Antibody Fv edits against the MgtE N-terminal domain

The target was the magnesium transporter MgtE N-terminal domain-containing protein from Vibrio diabolicus.

Target sequence: MMIDSSQLQINRKVPHLLAEIIKAIESTEDLGFLKDYQEAQIANILESVNITYRKRVIEAVPPEKYWTVLNLLRYDTAKHIHQSLNKELQHERLAYITDSELIIFCRLSTDRVCG

Starting Fv, with heavy (HC) and light (LC) chains each numbered sequentially: VH: DVQLQESGPSLVKPSQTLSLTCSVTGDSISSNNWSWIRKFPGNRLEYMGFVNGLGFTNYNPSLKSRISITRDTSKNQYYLDLNSVTTEDTATYYCANDFMDYWGQGTLVTVSA VL: DIVLTQSPATLSVTPGNSVSLSCRASQSIDNDLHWYQQKSHESPRLLIKYADQLDSGIPSRFSGSGSGTDFTLSINSVETEDFGMYFCQQTYSVSLTFGGGTKLEIK

Modelled complex:
Amino acid sequence: MMIDSSQLQINRKVPHLLAEIIKAIESTEDLGFLKDYQEAQIANILESVNITYRKRVIEAVPPEKYWTVLNLLRYDTAKHIHQSLNKELQHERLAYITDSELIIFCRLSTDRVCG
Amino acid sequence: DVQLQESGPSLVKPSQTLSLTCSVTGDSISSNNWSWIRKFPGNRLEYMGFVNGLGFTNYNPSLKSRISITRDTSKNQYYLDLNSVTTEDTATYYCANDFMDYWGQGTLVTVSA
Amino acid sequence: DIVLTQSPATLSVTPGNSVSLSCRASQSIDNDLHWYQQKSHESPRLLIKYADQLDSGIPSRFSGSGSGTDFTLSINSVETEDFGMYFCQQTYSVSLTFGGGTKLEIK
């Protein structure tokens, strides 16, 4: 399968996004600019940053995009991200989950929502 | 199943460079973040830094002038270089994954004339 | 750097009794606090992540609580295999730090 030019462009922009995220976190700026990035770009960043930046990034992702981003991650990354949120934030994000996402989440999780 | 194994010299002389290898099996180093941690005599743990799957690094500021963490994706290994060591760098060195739920067995490095 | 102060430095306990270990942060770190066990001649073992999330395979007699600056690791009915060192670690700052440790030993 040949990588198309849009995939190459996304891969090249990950270092730029990482630099913007590091700069914003170190300057105590909000991460509102994440709304302008594709879920796949955000997911690539979440796999590339350490635990400190990962939590700050995921907390800034709009709740309606949360499960799409998580489904693009490795299982261990997605699990740790969800566990890092406090219960209020977890419950807020669960309101946006689809039935198919819930099945995937519950197969890999022991969260109480899974019964 | 992810496994990490440290290797390298157990004795290094002052002013030399301490060089260690972490060999990873059960995961690709290009798809995760990898750390070095050390434990001094007296049970004090120190986070040293990480390298990610794209080659970006972040280092403990106290070590920033002396440390380098690099990788070789073809060998599935990542490395620690610590320059200009002193006897105060004597410690057990561990490699670990990003979430620090997988650790190597640790390797004691003694810095002594 | 964020300083994590663990107390007590040493805790002597008779097996079967319960204990609590304290970790105090020099500033608020939300829930970005993790607990590790390290027995003699072994690597650290993650017990609790994000203050209160038990890691996979860790016995349910271990639990964590706290947020902000004050955190507690509790061991209900200590077993002989629980003796060793316990460390807290924060990931709130990019300069990750560990506490000085608490040694849990047989009374």

All structures and binding changes were computational predictions, unconfirmed by experiment.

Mutant 1. HC Asp98→Lys/HC Phe99→Gly. The aspartate had formed a salt bridge with target Arg54, and the phenylalanine had rested against target Asp76, Thr77 and His80. The predicted change in binding was a large decrease, so the starting design remained the reference, the best design so far. No reliable pose emerged. Placing a positive charge near an arginine while removing the neighbouring ring probably dismantled this patch.

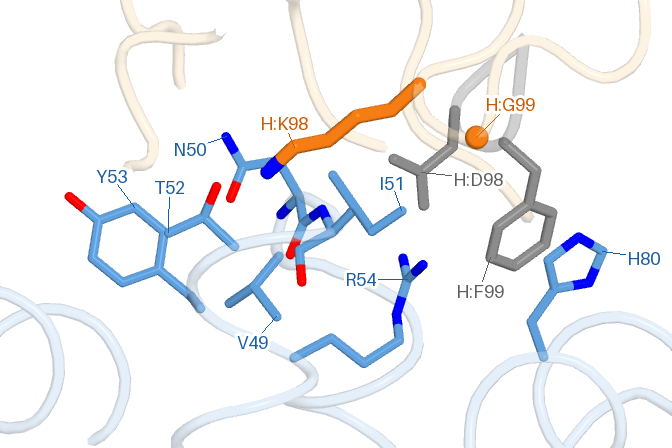
HC Asp98→Lys/HC Phe99→Gly superposed near target Arg54 and His80, with old side chains gray, new ones orange and target residues blue. Dashes in these pictures mark polar contacts in a single prediction; the text follows the consensus of the predictions, so the two can differ.

Mutant 2. HC Asn33→Val/LC Thr91→Ser. The asparagine had hydrogen-bonded to the backbone of target Val49, while the threonine had touched target Ile51 and made a backbone hydrogen bond to target Thr52. Predicted affinity went up, and this mutant became the reference. HC Val33 lay against target Val49 and Asn50, and LC Ser91 kept both of the threonine's contacts. HC Asn32 gained a backbone bond to target Glu47, while HC Ser31 lost its bond to target Arg74. Nonpolar packing may have suited target Val49 better, though neither edit was tested alone.

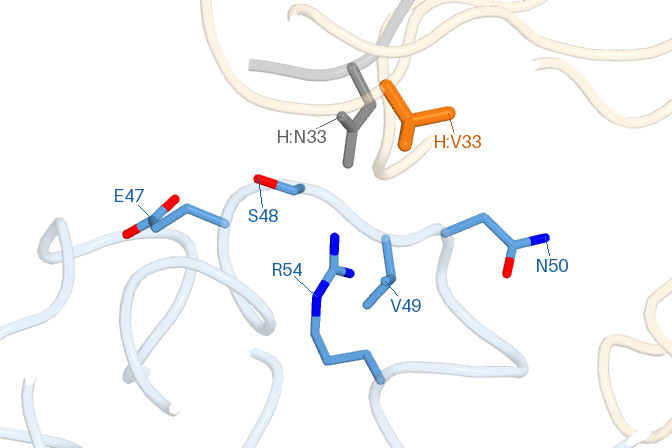
HC Asn33→Val beside target Val49 and Asn50.

Mutant 3. LC Tyr92→Phe/LC Val94→Ile. The tyrosine's backbone had bonded to target Arg56, and the valine had touched target Thr52 and Tyr53. The pair was expected to leave binding about as it was, and the reference stood. Those contacts persisted, with LC Phe92 also leaning on target Arg56. The lost hydroxyl and added carbon apparently mattered little.

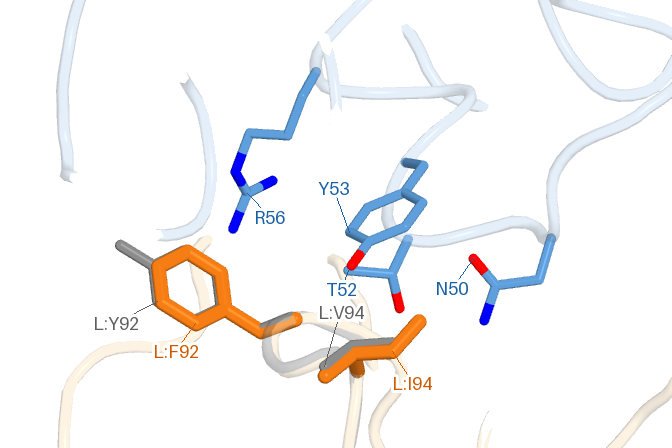
LC Tyr92→Phe/LC Val94→Ile with target Thr52, Tyr53 and Arg56.

Mutant 4. HC Phe56→Thr/HC Phe99→Tyr/LC Asp32→Pro. HC Phe56 had touched target Ile22, HC Phe99 had met target Arg54, Thr77 and His80, and LC Asp32 had paired with target Lys55. The computed verdict was sharply reduced binding, and the edits were dropped. The antibody could not be placed with confidence. Losing the salt bridge or the ring at HC 56 was a plausible cause, as was proline's backbone constraint.

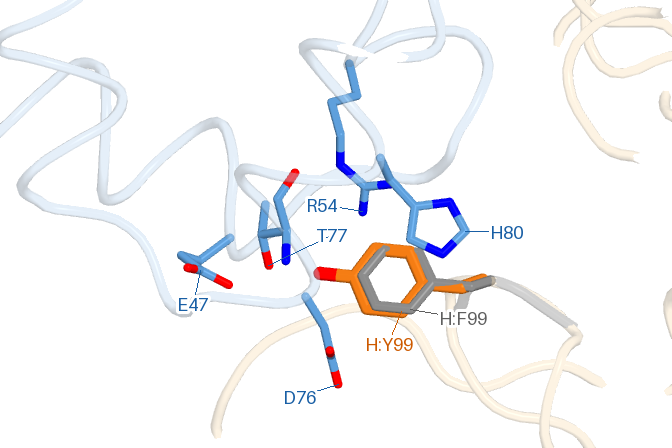
HC Phe99→Tyr superposed near target Arg54, Asp76 and His80.

Mutant 5. HC Asp27→Phe/HC Ser31→Ala/HC Phe56→Met. The aspartate had formed a salt bridge with target Arg74, the serine had grazed target Glu47 and Arg74, and the ring had met target Ile22. Binding was expected to fall steeply, so the reference stayed. No dependable complex was obtained. Flexible methionine may have been a poor substitute for the ring, but the effects could not be separated.

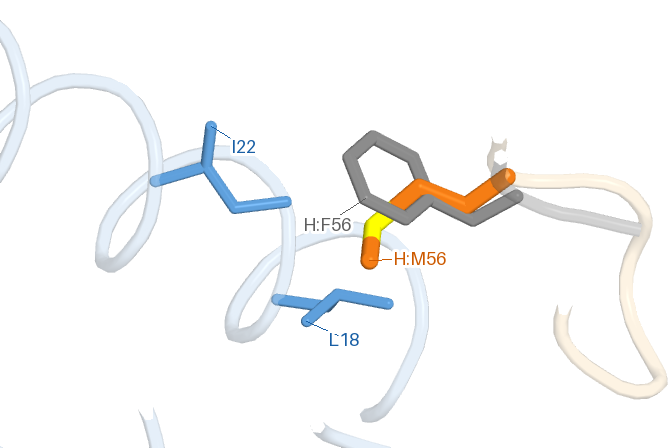
HC Phe56→Met superposed near target Leu18 and Ile22.

Mutant 6. HC Asn32→Lys/HC Asp98→Tyr. The asparagine had shared a backbone hydrogen bond with target Glu47, and the aspartate had paired with target Arg54. Compared with the reference, this mutant showed a large loss of predicted affinity and was set aside. The antibody moved, with HC Tyr98 against target His91 and Leu94 and HC Lys32 just reaching target Ala95. Removing the partner of target Arg54 probably helped unseat it.

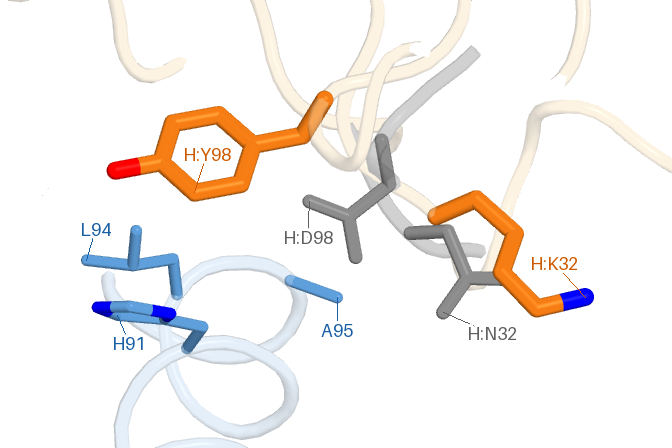
HC Asn32→Lys/HC Asp98→Tyr superposed near target His91, Leu94 and Ala95.

Mutant 7. LC Tyr50→Arg/LC Ser91→Asn. Both old residues had touched target Ile51; the tyrosine also met target Gln83 and Ser84, and the serine's backbone bonded to target Thr52. The modelled binding change was a large decrease, leaving the reference in place. No pose was trustworthy. Added charge and polar bulk may have fitted poorly around nonpolar target Ile51.

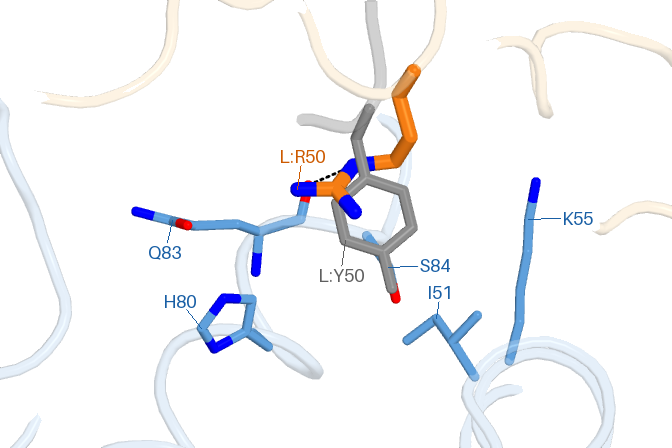
LC Tyr50→Arg with target Ile51, Gln83 and Ser84.

Mutant 8. HC Asn32→Asp/LC Asp32→Ser. The asparagine had bonded backbone to backbone with target Glu47, and the aspartate had held target Lys55 in a salt bridge. Predicted affinity went far down, and neither edit was kept. The binding geometry was uncertain. Target Lys55 would have lost a charged partner, and the new HC aspartate may have repelled target Glu47.

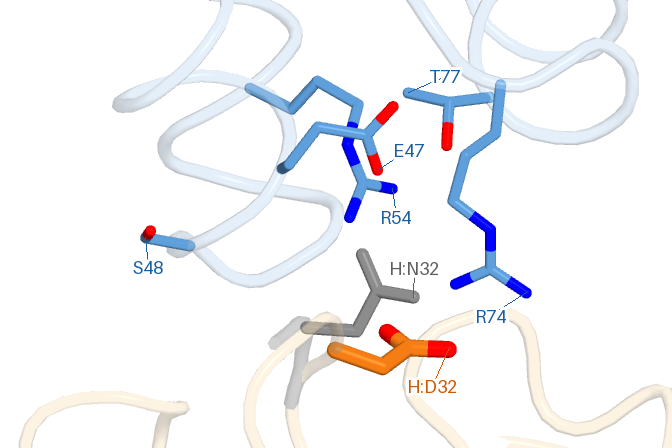
HC Asn32→Asp superposed near target Glu47 and Arg74.

Mutant 9. HC Leu54→Asp/HC Phe99→Tyr/LC Tyr92→Arg. The leucine had only brushed target Val14 and Leu18, the phenylalanine had met target Arg54, Thr77 and His80, and the tyrosine's backbone had bonded to target Arg56. The set was expected to improve binding and became the reference. HC Asp54 formed a salt bridge with target Arg12. HC Tyr99 lay against target Ile51, Asp76 and His80 and hydrogen-bonded to target Arg54 and Asp76. LC Arg92 paired with target Glu59, despite nearby positive target Lys55 and Arg56. The new polar contacts together probably outweighed that repulsion and the lost bridge from HC Asp27 to target Arg74. The result also suggested that HC Tyr99 had not been the main problem in mutant 4.

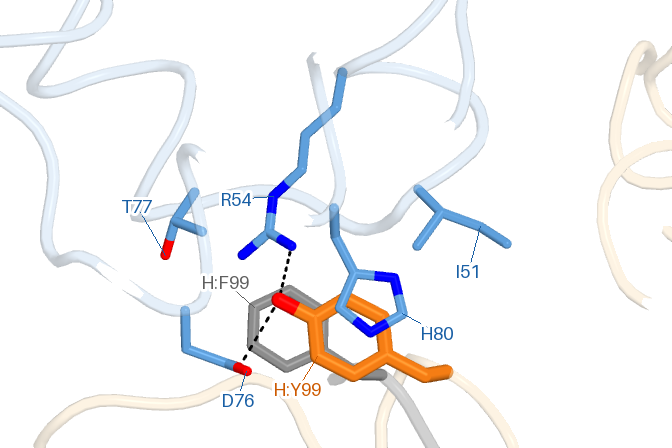
HC Phe99→Tyr among target Ile51, Arg54, Asp76 and His80.

Mutant 10. HC Ser31→Ala/HC Asp54→Asn/LC Asn31→Ser. In the reference, the serine had regained its backbone bond to target Arg74, the aspartate paired with target Arg12, and the asparagine bonded to target Lys55 and the backbone of target Ser84. The predicted verdict was greatly reduced binding, and the reference was retained. HC Ala31 made only glancing contact, while HC Asn54 and LC Ser31 held nothing steadily. LC Asp30 also lost its bridge to target Lys55. These combined polar losses likely explained the drop.

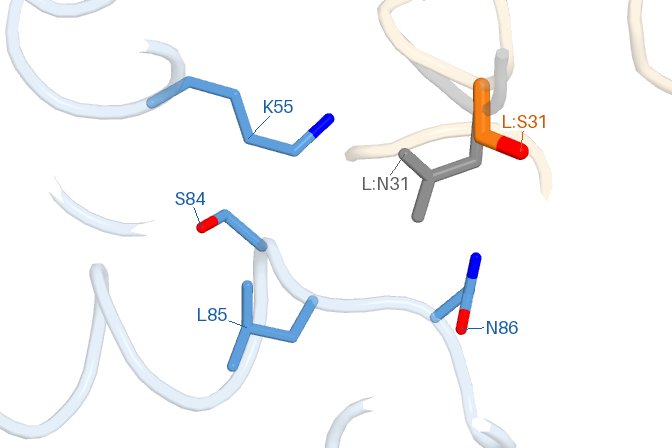
LC Asn31→Ser beside target Lys55 and Ser84.

Mutant 11. HC Tyr99→Trp/LC Ser93→Tyr. The tyrosine had touched target Ile51 and His80 and bonded to target Arg54 and Asp76; the serine had scarcely reached target Thr52. Binding was expected to hold roughly level, and the edits were not carried forward. HC Trp99 lay against target Ile51, Arg54 and His80 without those hydrogen bonds, and LC Tyr93 remained peripheral. Aromatic packing thus seemed more important at HC 99 than the hydroxyl.

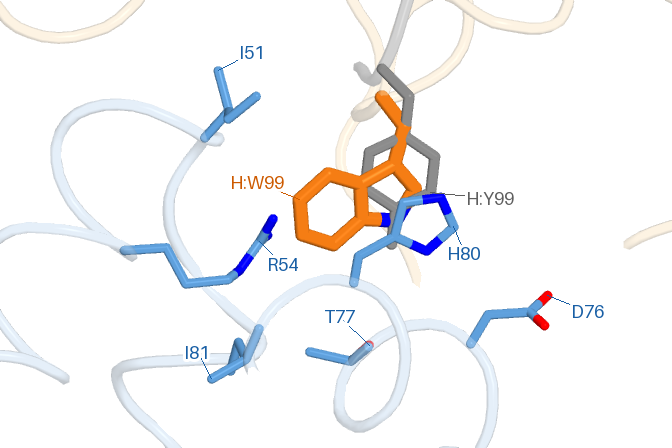
HC Tyr99→Trp with target Ile51, Arg54 and His80.

Mutant 12. LC Gln53→Ile/LC Leu96→Asp. The glutamine had touched target Gln83 and bonded to its backbone, while the leucine had grazed target Asn50 and Thr52. Against the reference, this mutant showed a gain in predicted affinity and replaced it. LC Ile53 kept only the packing, and LC Asp96 had no lasting target contact. Elsewhere, HC Tyr47 bonded to target Asn50, HC Phe56 reached target Ala19 and HC Asn58 met target Ile22, while HC Tyr99 lost its bond to target Arg54. The edited residues' own contacts did not explain the gain; a small resettling of the interface may have contributed.

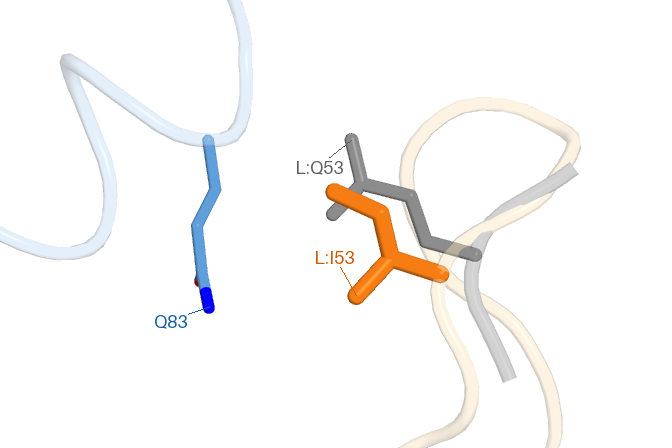
LC Gln53→Ile beside target Gln83.

Mutant 13. LC Asn31→His/LC His34→Arg. The asparagine had bonded to target Lys55 and Ser84, and the histidine had lightly touched target Ile51. The computed binding change was a large decrease, so the reference stood. No convincing pose was found. Histidine may have failed to reproduce the amide's bonds, while arginine may have crowded target Ile51.

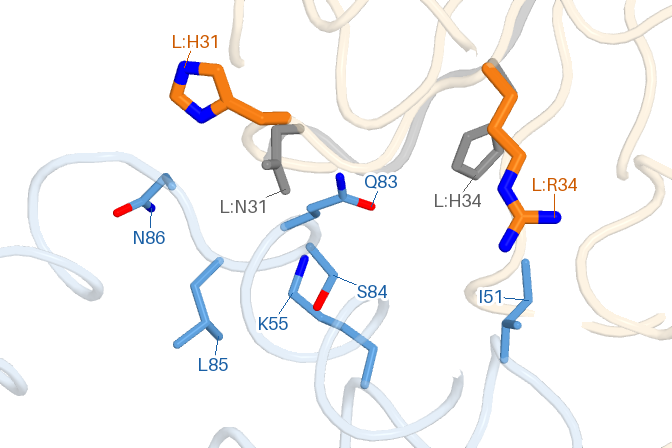
LC Asn31→His/LC His34→Arg superposed near target Ile51, Lys55 and Ser84.

Mutant 14. HC Tyr99→Met/LC Asp32→Arg. The tyrosine had rested on target Ile51 and His80, and the aspartate had paired with target Lys55, close to target Glu59. Predicted affinity went sharply down, and the mutant was discarded. In a different pose, LC Arg32 paired with target Glu101 and contacted target Tyr96 and Thr98, while HC Met99 brushed target Asn71. Reversing the charge opposite target Lys55, along with losing the ring, probably disfavored the original site.

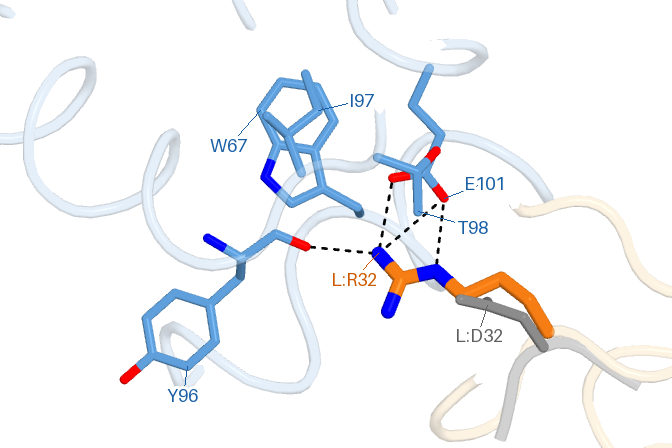
LC Asp32→Arg superposed near target Tyr96, Thr98 and Glu101.

Mutant 15. HC Phe50→Tyr/HC Asp98→Trp/LC Ser91→Arg. The phenylalanine had covered target Val49, Asn50 and Tyr53. The aspartate had engaged target Asn50, Ile51 and Arg54, and the serine had met target Ile51 and Thr52. Binding was expected to fall heavily, and the reference was kept. The complex could not be modelled reliably. Two much larger side chains probably crowded this patch while removing the salt bridge to target Arg54.

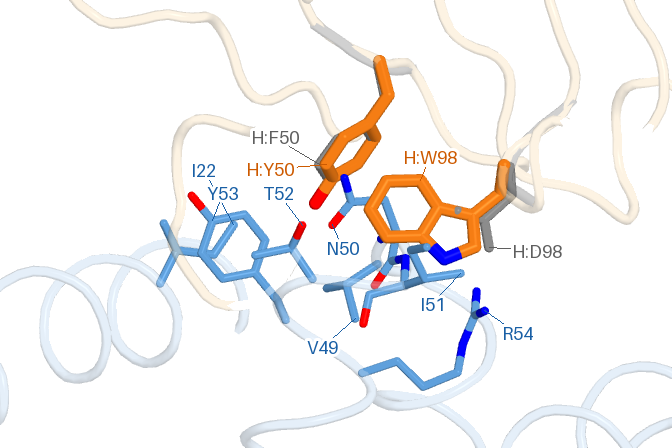
HC Phe50→Tyr/HC Asp98→Trp superposed near target Asn50, Tyr53 and Arg54.

The best design was mutant 12, predicted to bind far better than the start, with a confidently modelled interface. It carried HC Asn33→Val/HC Leu54→Asp/HC Phe99→Tyr and LC Gln53→Ile/LC Thr91→Ser/LC Tyr92→Arg/LC Leu96→Asp.

Final sequence: VH: DVQLQESGPSLVKPSQTLSLTCSVTGDSISSNVWSWIRKFPGNRLEYMGFVNGDGFTNYNPSLKSRISITRDTSKNQYYLDLNSVTTEDTATYYCANDYMDYWGQGTLVTVSA VL: DIVLTQSPATLSVTPGNSVSLSCRASQSIDNDLHWYQQKSHESPRLLIKYADILDSGIPSRFSGSGSGTDFTLSINSVETEDFGMYFCQQSRSVSDTFGGGTKLEIK

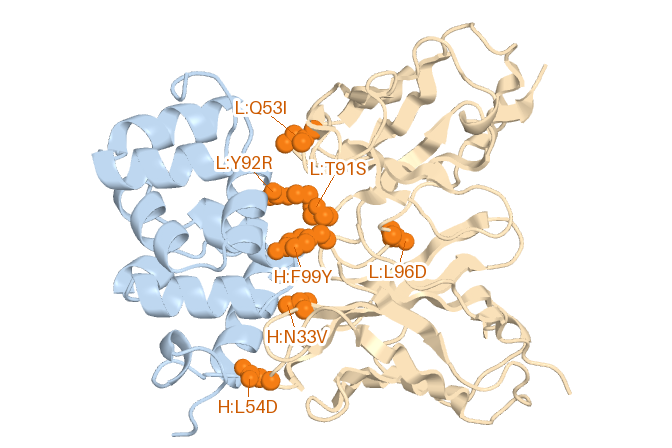
The final complex, with the target pale blue, the binder pale orange and side chains differing from the start as orange spheres.

The predictions favored a binder gripping target Val49 through Arg56, with aspartates at HC 98 and LC 32 facing target Arg54 and Lys55, and LC Asn31 bonding to target Lys55 and Ser84. Around these, they favored an aromatic ring at HC 99 against target His80, HC Val33 and HC Phe50 over target Val49, HC Phe56 by target Ile22, and a small residue at LC 91 beside target Ile51. LC Arg92 added a bridge to target Glu59, whereas the HC Asp54 bridge was not among the final contacts. They disfavored mutants that removed either central aspartate, replaced LC Asn31 or HC Phe56, lost the ring at HC 99, or put arginine beside target Ile51. Because every mutant combined edits, these preferences for single positions remained inferences.